User: The target is chromate reductase: MSLLIIAGSSRKASINRRLQQRLAEVAQSNGEQCYAYAPEELDAPLYNGDYEDENGVPTNIQKLASAVQEASKIIVVTPEYNASIPPLLKNAIDWSSRLDTNPWTGKTVLLAGASPGQFGAVRSMNHLRSVFANLGAWVAPAIASIAKTDAAKIAELDAAFLTKFIAQGD
The starting minibinder is: SNEWGEGQPILMIFQTPAEFEFFAELMDLYEESLAEGYTLEEFAERAQAILEEYIAEYQLNEEEQERFRRKKQIAIDAYEEKINQ

Folding the sequences together gives this model.
């Protein structure tokens, strides 16, 4: 029924974890039910078909898929590693596509990203847009990029700006 | 004045895939330009050429062109700041 917010970095000091939290705060202040998914729960062995054959899909991935299926709308908050998607996030997405029912199909997905540098994770999000489109998700057209930022500045991001972003697909 | 323009985060919304692709292409140009040692003028000329390609290919209207110009200016300002460090 609710908004699920996923962050693609498990580092404690990650500005994108802070952005995940800020988005959740804004959504909650607007009366929305939301769940900020713990990035540590994205952790899974690197996808390998032999591993899957021997062990099945990891429990963490099954939990992620259930959360995605239950959510009305998903925000994916990502850093940019080497101009692309961080491996934690990409691996979790790859695994989730191995389930009998692809949890992303037909879902509305919003993309947000932050960086201390000039570009606000734009290239990572461009790659994610293609990945999610391939999985059959409806990627919202307006993408939020926050550049030249840090955790303190993220904590003070304008609520009206974020509210408009979050409202996409309602 | 200067203080609210400096040290504040840059918040960007990209309204369409073309706008997002345009800015991503400017980020690629930024990295290339640093590697090649381009002057600010050389960077700005190339950024403008990319903008003109998007205007023509997507037949951007006045409002769309203004959004793209703002994204171009963000990239130019970022390049200027970087090469002057």
């Amino acid at each position: 029924m609710s908004l699920l917010i996923i962050a693609g970095s498990s580092r404690k000091a990650s500005i994108n974890r802070r952005l995940q939290q800020r988005l959740a705060e804004v959504a909650q202040s607007n009366g929305e039910q939301c769940y900020a998914y713990a990035p540590e729960e994205l952790d899974a062995p690197l996808y390998n078909g032999d591993y899957e054959d021997e062990n099945g899909v990891p429990t963490n991935i099954q939990k992620l898929a259930s959360a995605v299926q239950e959510a009305s709308k998903i925000i994916v908050v990502t850093p940019e590693y080497n101009a692309s998607i961080p491996p934690l996030l990409k691996n979790a997405i790859d695994w989730s596509s191995r389930l009998d029912t692809n949890p992303w199909t037909g879902k509305t997905v919003l993309l947000a990203g932050a960086s201390p540098g000039q570009f606000g994770a734009v290239r990572s999000m461009n790659h994610l847009r293609s990945v999610f489109a391939n999985l059959g998700a409806w990627v919202a057209p307006a993408i939020a990029s926050i550049a030249k930022t840090d955790a303190a500045k993220i904590a003070e991001l304008d609520a009206a700006f974020l509210t408009k972003f979050i409202a996409q697909g309602d | 004045s200067n203080e609210w323009g400096e040290g504040q985060p840059i918040l960007m919304i990209f309204q369409t895939p073309a706008e997002f692709e345009f800015f991503a292409e400017l980020m690629d140009l930024y990295e290339e330009s640093l590697a090649e040692g381009y002057t600010l003028e050389e960077f700005a000329e190339r950024a403008q050429a990319i903008l003109e390609e998007y205007i023509a290919e997507y037949q951007l209207n006045e409002e769309e062109q203004e959004r793209f110009r703002r994204k171009k200016q963000i990239a130019i300002d970022a390049y200027e700041e970087k090469i002057n460090q």

Expert: All structures and binding outcomes here are computed predictions, not experimental measurements.

User: The first trial is F23Y/E31N. Binder F23 rests against target V122, and binder E31 forms a salt bridge with target R123. How does the variant compare with the start on predicted binding?

Expert: Roughly level, so the start remains the template, the design that mutations build on. Y23 keeps V122 and hydrogen-bonds to the target's Q118 backbone, while N31 trades the salt bridge for contact with target F119. Binder E21 also loses its bridge to target R129. Gains and losses may cancel.

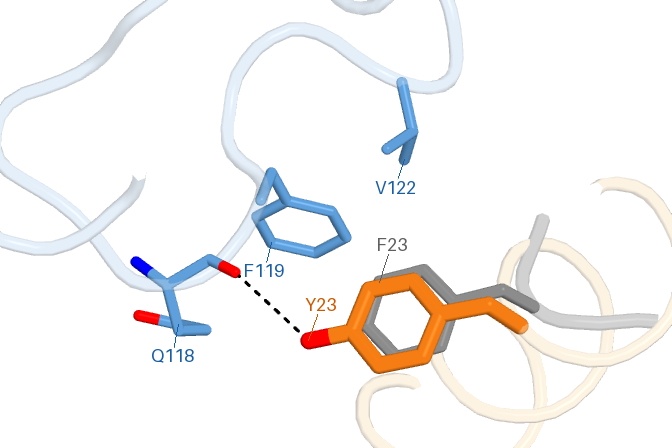
F23Y, with the old side chain gray, the new one orange, and target Q118, F119 and V122 blue. In every panel, a dashed line is a polar contact in that particular model; the text goes by what most predictions agree on, which may be fewer bonds.

User: Binder F20 touches target V122, M125, N126 and I143, and binder M27 touches target F119. Should F20Y/M27I count as a predicted gain in binding?

Expert: Yes, it is predicted to gain binding and becomes the template. Y20 leaves V122 and M125 but hydrogen-bonds to target R129, while I27 keeps F119 and adds target R123. Binder P17 also settles against target R129 and P141. Either mutation could be responsible.

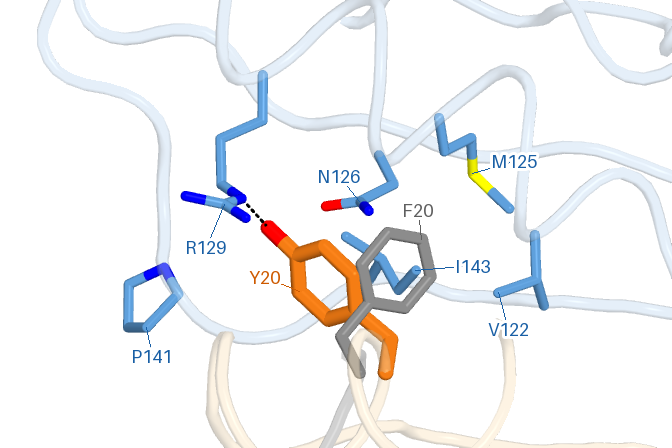
F20Y among target V122, M125, N126, R129 and I143.

User: On the binder's strand, L11 lies against target I146, L157 and F161. Is L11E bad news for modelled binding?

Expert: No, predicted binding improves greatly, and this becomes the template. Of those partners E11 keeps only L157, while binder M12 gains target F119. These contacts do not explain such a large benefit from putting a charge beside hydrophobic residues.

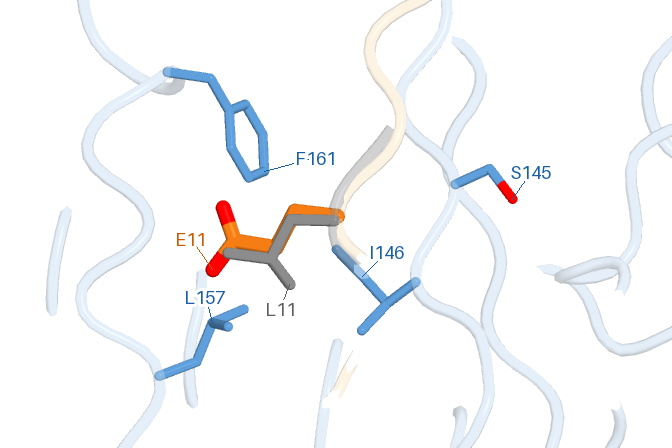
L11E beside target I146, L157 and F161.

User: Binder Y20 touches target N126 and I143 and hydrogen-bonds to R129. Is Y20F predicted to be a poorer binder than the template?

Expert: No, it is modelled as equivalent, and the template keeps Y20. F20 gives up the hydrogen bond and regains target V122 and M125, so hydrophobic packing may compensate for the missing hydroxyl.

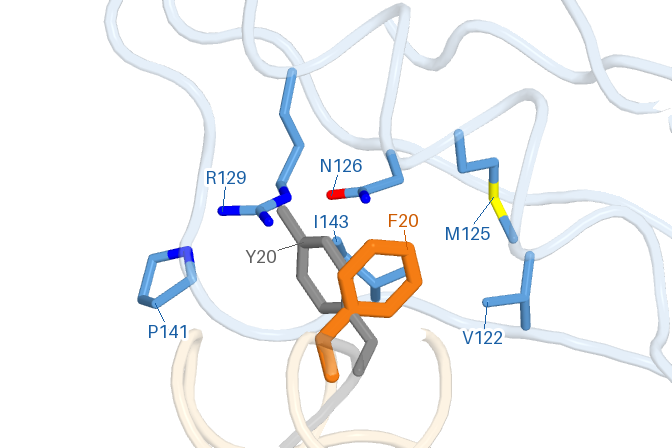
Y20F with target V122, M125, N126, R129 and I143.

User: Y20T/E21N replaces that same tyrosine along with binder E21, which only grazes target N126 and R129. How does it stack up against the template?

Expert: Far behind in predicted binding, so it is dropped. T20 retains target N126 and I143 but loses R129, and N21 hydrogen-bonds to N126. Binder M12 also leaves target F119. Losing the ring, the negative charge or both could account for the decline.

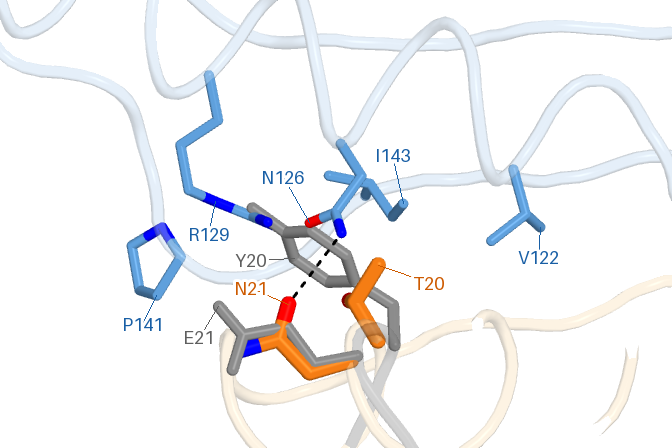
Y20T/E21N near target N126, R129 and I143.

User: Binder loop residue I10 touches target A147 and K148 and shares a backbone hydrogen bond with A147. Is I10G expected to gain binding?

Expert: Yes, the predicted gain is large, making this the template. G10 keeps only the backbone bond. Binder W4 now meets target A142 and K164 and forms a backbone hydrogen bond with F161, while binder P9 leaves target T149 and K153. Glycine's flexibility may let the N-terminal loop lie differently on the target.

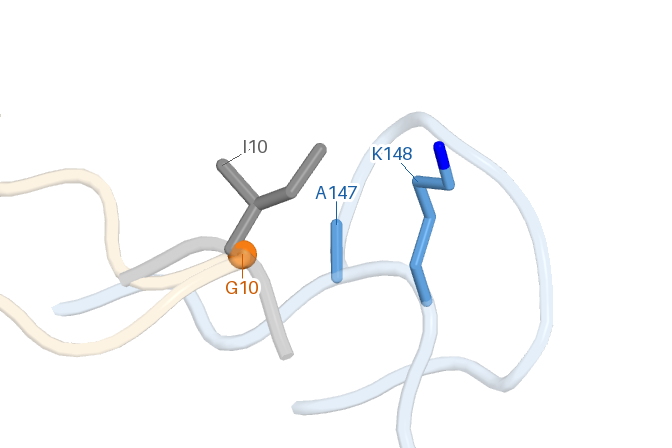
I10G next to target A147 and K148.

User: Binder E11 now touches target I146 and F161, binder Y20 still bonds to target R129, and binder A24 scarcely reaches target V122, R123 and N126. Does E11L/Y20F/A24L hurt predicted binding?

Expert: No, it is predicted to help, and all three mutations enter the template. L11 keeps the same partners, F20 regains target V122 and M125, and L24 sits against V122, R123 and N126. Leucine plausibly fills space that alanine leaves empty, though A24L is not tested alone.

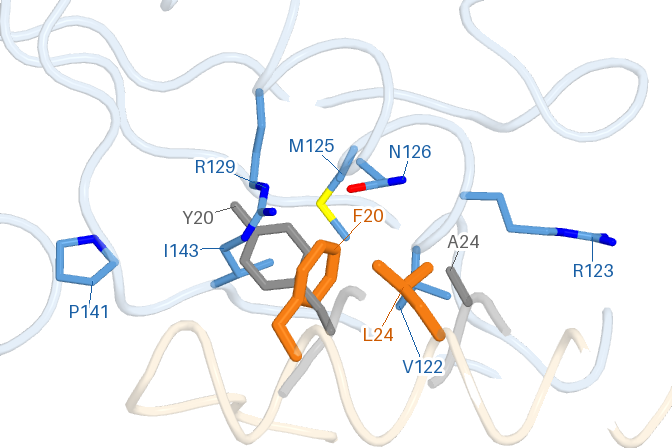
Y20F and A24L facing target V122, R123, M125, N126 and R129.

User: F20L/L24F/E31S changes the two binder helix residues sitting against target V122 and N126, plus the glutamate paired with target R123. Is it modelled as a poorer binder?

Expert: Yes, far poorer in the prediction, so the template stands. L20 holds only target V122 and I143, F24 keeps leucine's partners, and S31 has no lasting contact. The bridge from binder E21 to target R129 goes too. Reduced packing and lost charge pairing may both contribute.

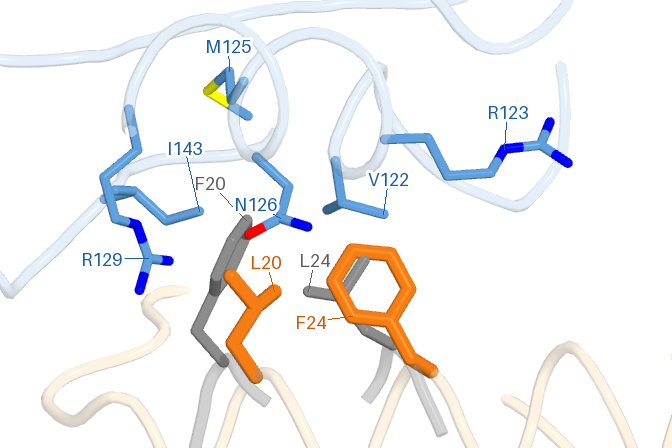
F20L and L24F alongside target V122, R123, N126 and I143.

User: Binder W4 nestles against target A142, F161, K164 and F165. Where does W4M stand relative to the template?

Expert: About level in predicted binding, and W4 stays. Methionine reaches the same residues, which suggests that a flexible hydrophobic chain can replace the aromatic ring here.

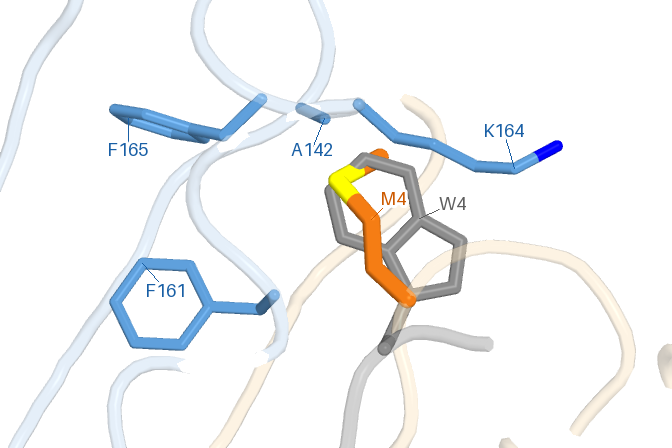
W4M amid target A142, F161, K164 and F165.

User: Binder F20 spans target V122, M125, N126, R129 and I143, binder E21 pairs with R129, and binder E57, on the second helix, has no stable target contact. Is F20L/E21D/E57K a predicted gain?

Expert: No, it is computed to be neutral, leaving the template unchanged. L20 retains V122, R129 and I143, D21 preserves the salt bridge, and K57 makes no lasting contact either. A smaller hydrophobic residue and a shorter acid appear sufficient.

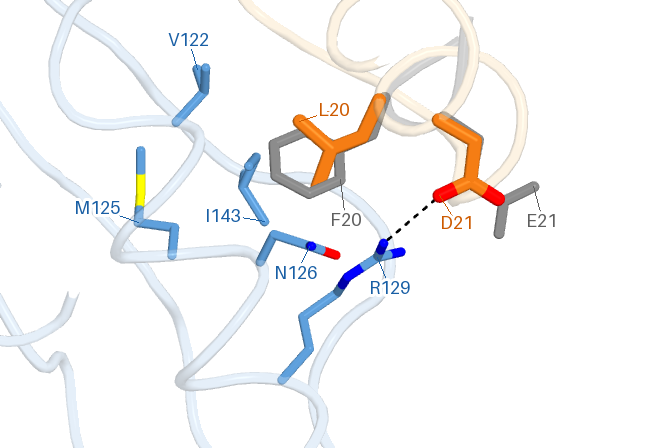
F20L and E21D with target V122, R129 and I143.

User: F20T alone swaps that broadly contacting ring for a small polar side chain. Is that bad news for predicted binding?

Expert: Neither good nor bad in the prediction, and F20 is retained. T20 touches only target I143, and binder E21 loses its bridge to target R129. The ring seems dispensable in this template, perhaps because binder L24 also covers target V122 and N126.

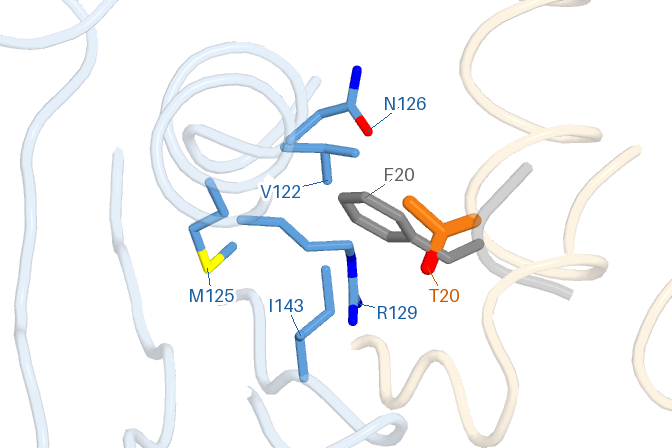
F20T near target V122, M125, N126, R129 and I143.

User: Binder W4 and I13 both touch target F161, with I13 also on target A144, and binder L24 meets target V122, R123 and N126. Is W4Y/I13W/L24I expected to bind less well?

Expert: Yes, its predicted binding is weaker, and it is set aside. Y4 hydrogen-bonds to target F161 and K164 but leaves A142 and F165, which W13 picks up along with target I143. I24 keeps the same partners. Tryptophan may crowd the neighbouring loop, but the mutations' effects cannot be separated.

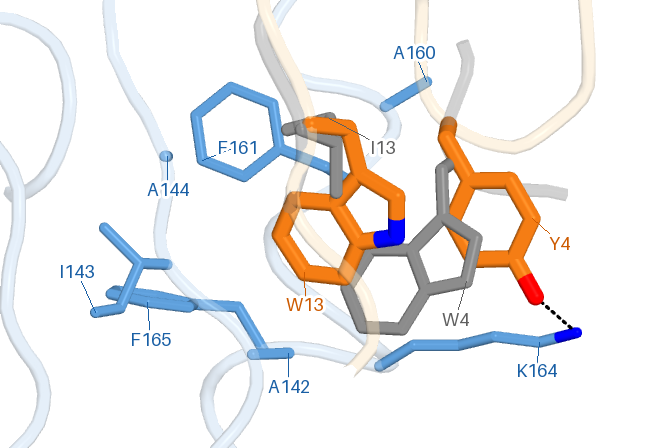
I13W and W4Y around target A142, A144, F161, K164 and F165.

User: Binder Q8 hydrogen-bonds to the backbone of target D158, and binder F23 lies against target F119 and V122. How does Q8M/F23R compare with the template?

Expert: It falls far behind in modelled binding and is not kept. M8 exchanges D158 for target L157. R23 keeps V122 and bonds to the target's Q118 backbone, but loses F119, as does binder M12. Placing a charge on this hydrophobic patch may be costly, as may losing the loop's hydrogen bond.

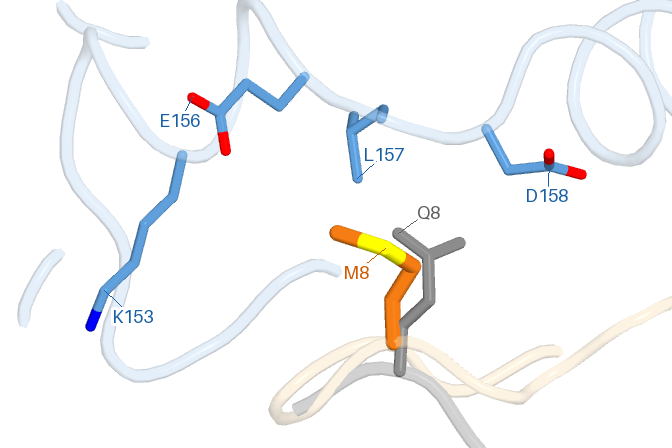
Q8M beside target K153, E156, L157 and D158.

User: Binder I27 contacts target F119 and R123. Should I27L be considered a gain in predicted binding?

Expert: No, the prediction is neutral, so I27 remains. Leucine meets the same residues, suggesting that the position of the side chain's branch matters little here.

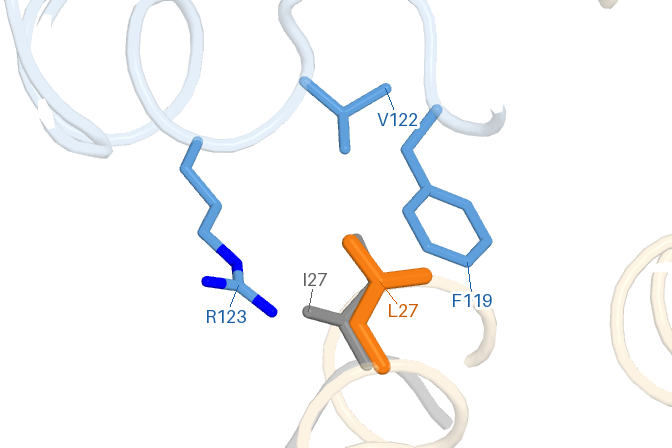
I27L with target F119, V122 and R123.

User: W4F/E21W alters the binder tryptophan on the target's F161 and F165 patch, and the glutamate paired with target R129. Does it harm modelled binding?

Expert: Yes, predicted binding declines, and the template holds. F4 keeps all of tryptophan's partners, whereas W21 finds no stable contact and binder F20 slips off R129. That makes E21W the likelier cause, without isolating it.

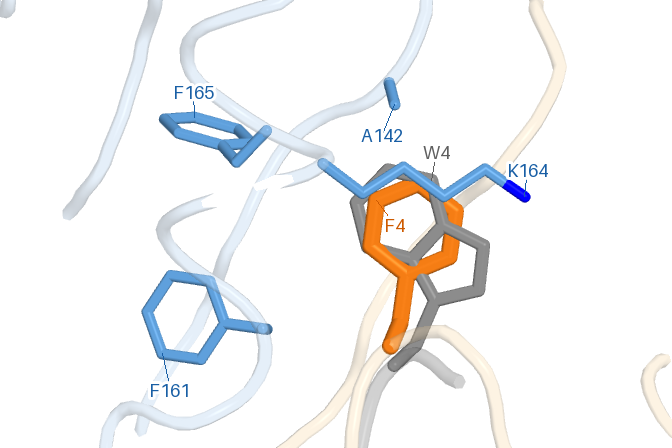
W4F facing target A142, F161, K164 and F165.

User: Binder E3 forms a salt bridge with target K164. Is E3P a poorer binder in the prediction?

Expert: No, it is predicted to be equivalent, and E3 stays. Proline rests against K164 without pairing charges, so this salt bridge probably contributes little.

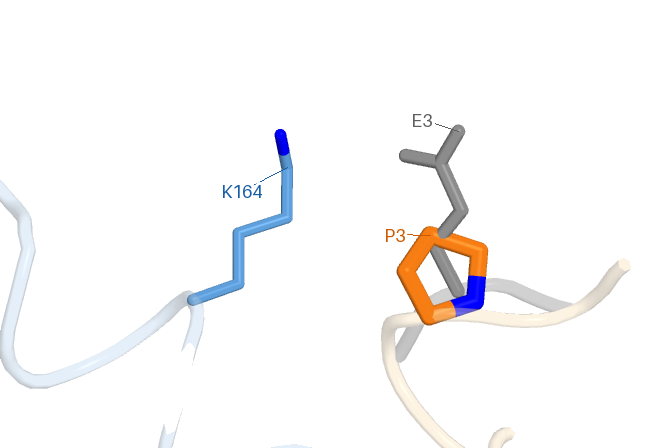
E3P next to target K164.

User: Binder F20 and F23 share target V122, F23 also touches target F119, and binder E21 pairs with target R129. How does F20Q/E21D/F23V stack up?

Expert: Behind the template in predicted binding, so it is not adopted. Q20 hydrogen-bonds to R129 and touches target I143, but neither D21 nor V23 holds a contact. Since other variants tolerate D21 or a smaller residue at 20, losing the ring at 23 is a plausible cause.

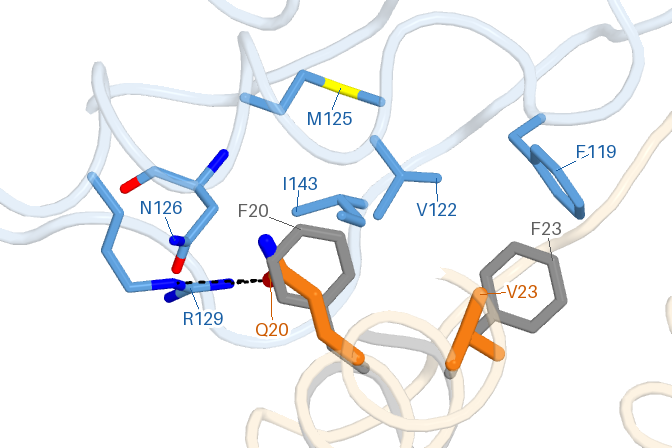
F20Q and F23V among target F119, V122, R129 and I143.

User: Binder Q15 only brushes target P141 and A142, while binder E21 has its bridge to target R129. Is Q15V/E21Q predicted to gain binding?

Expert: No, the predicted loss is large, and the template is unchanged. V15 remains at the margin, and Q21 hardly reaches R129. Removing the charge may matter, but the bridge also disappears with F20T at no evident cost, so the contacts do not fully explain this.

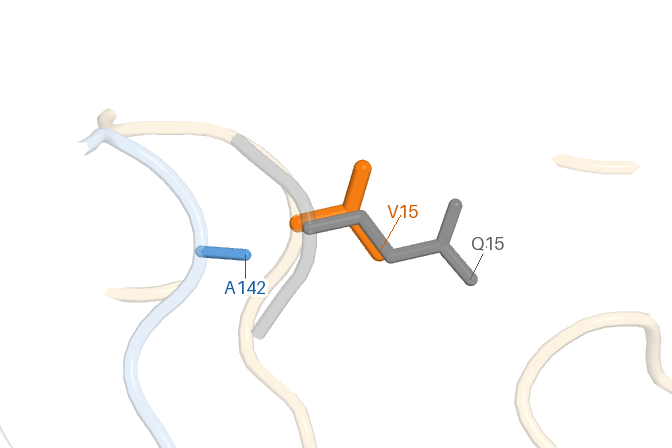
Q15V near target A142.

User: Which design ranks highest overall, and what does this target want from a binder?

Expert: The template from the E11L/Y20F/A24L trial ranks highest, with a confidently modelled interface and far better predicted binding than the start. Its net mutations are I10G/A24L/M27I, giving: SNEWGEGQPGLMIFQTPAEFEFFLELIDLYEESLAEGYTLEEFAERAQAILEEYIAEYQLNEEEQERFRRKKQIAIDAYEEKINQ

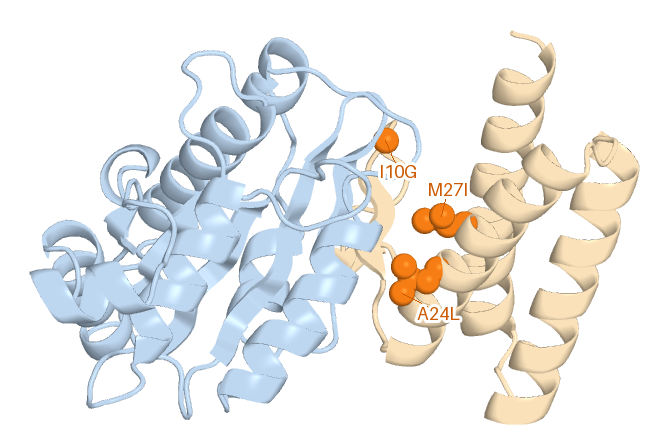
The final complex, with the target pale blue, the binder pale orange, and side chains that differ from the start as orange spheres.

The predictions favor a binder that pairs its backbone with the target's strand, through binder G10, M12 and F14 against target A147, S145 and I143. Glycine is favored over isoleucine at binder position 10, and tryptophan or methionine at 4 suits the patch around target F161 and F165. Binder position 11 is unsettled: glutamate alone brings a large predicted gain, yet the top design carries leucine.

On the binder's first helix, the predictions favor hydrophobic cover for the surface around target F119, V122 and R123, with an aromatic ring at 23, leucine at 24, and isoleucine or leucine at 27. Position 20 is more tolerant. Acids at binder 21 and 31 complement target R129 and R123, and every variant without an acid at 21 is predicted to bind worse. The predictions argue against removing that acid, putting arginine or valine at 23, or enlarging 13 to tryptophan, although each of these cautions rests on mutations made in combination.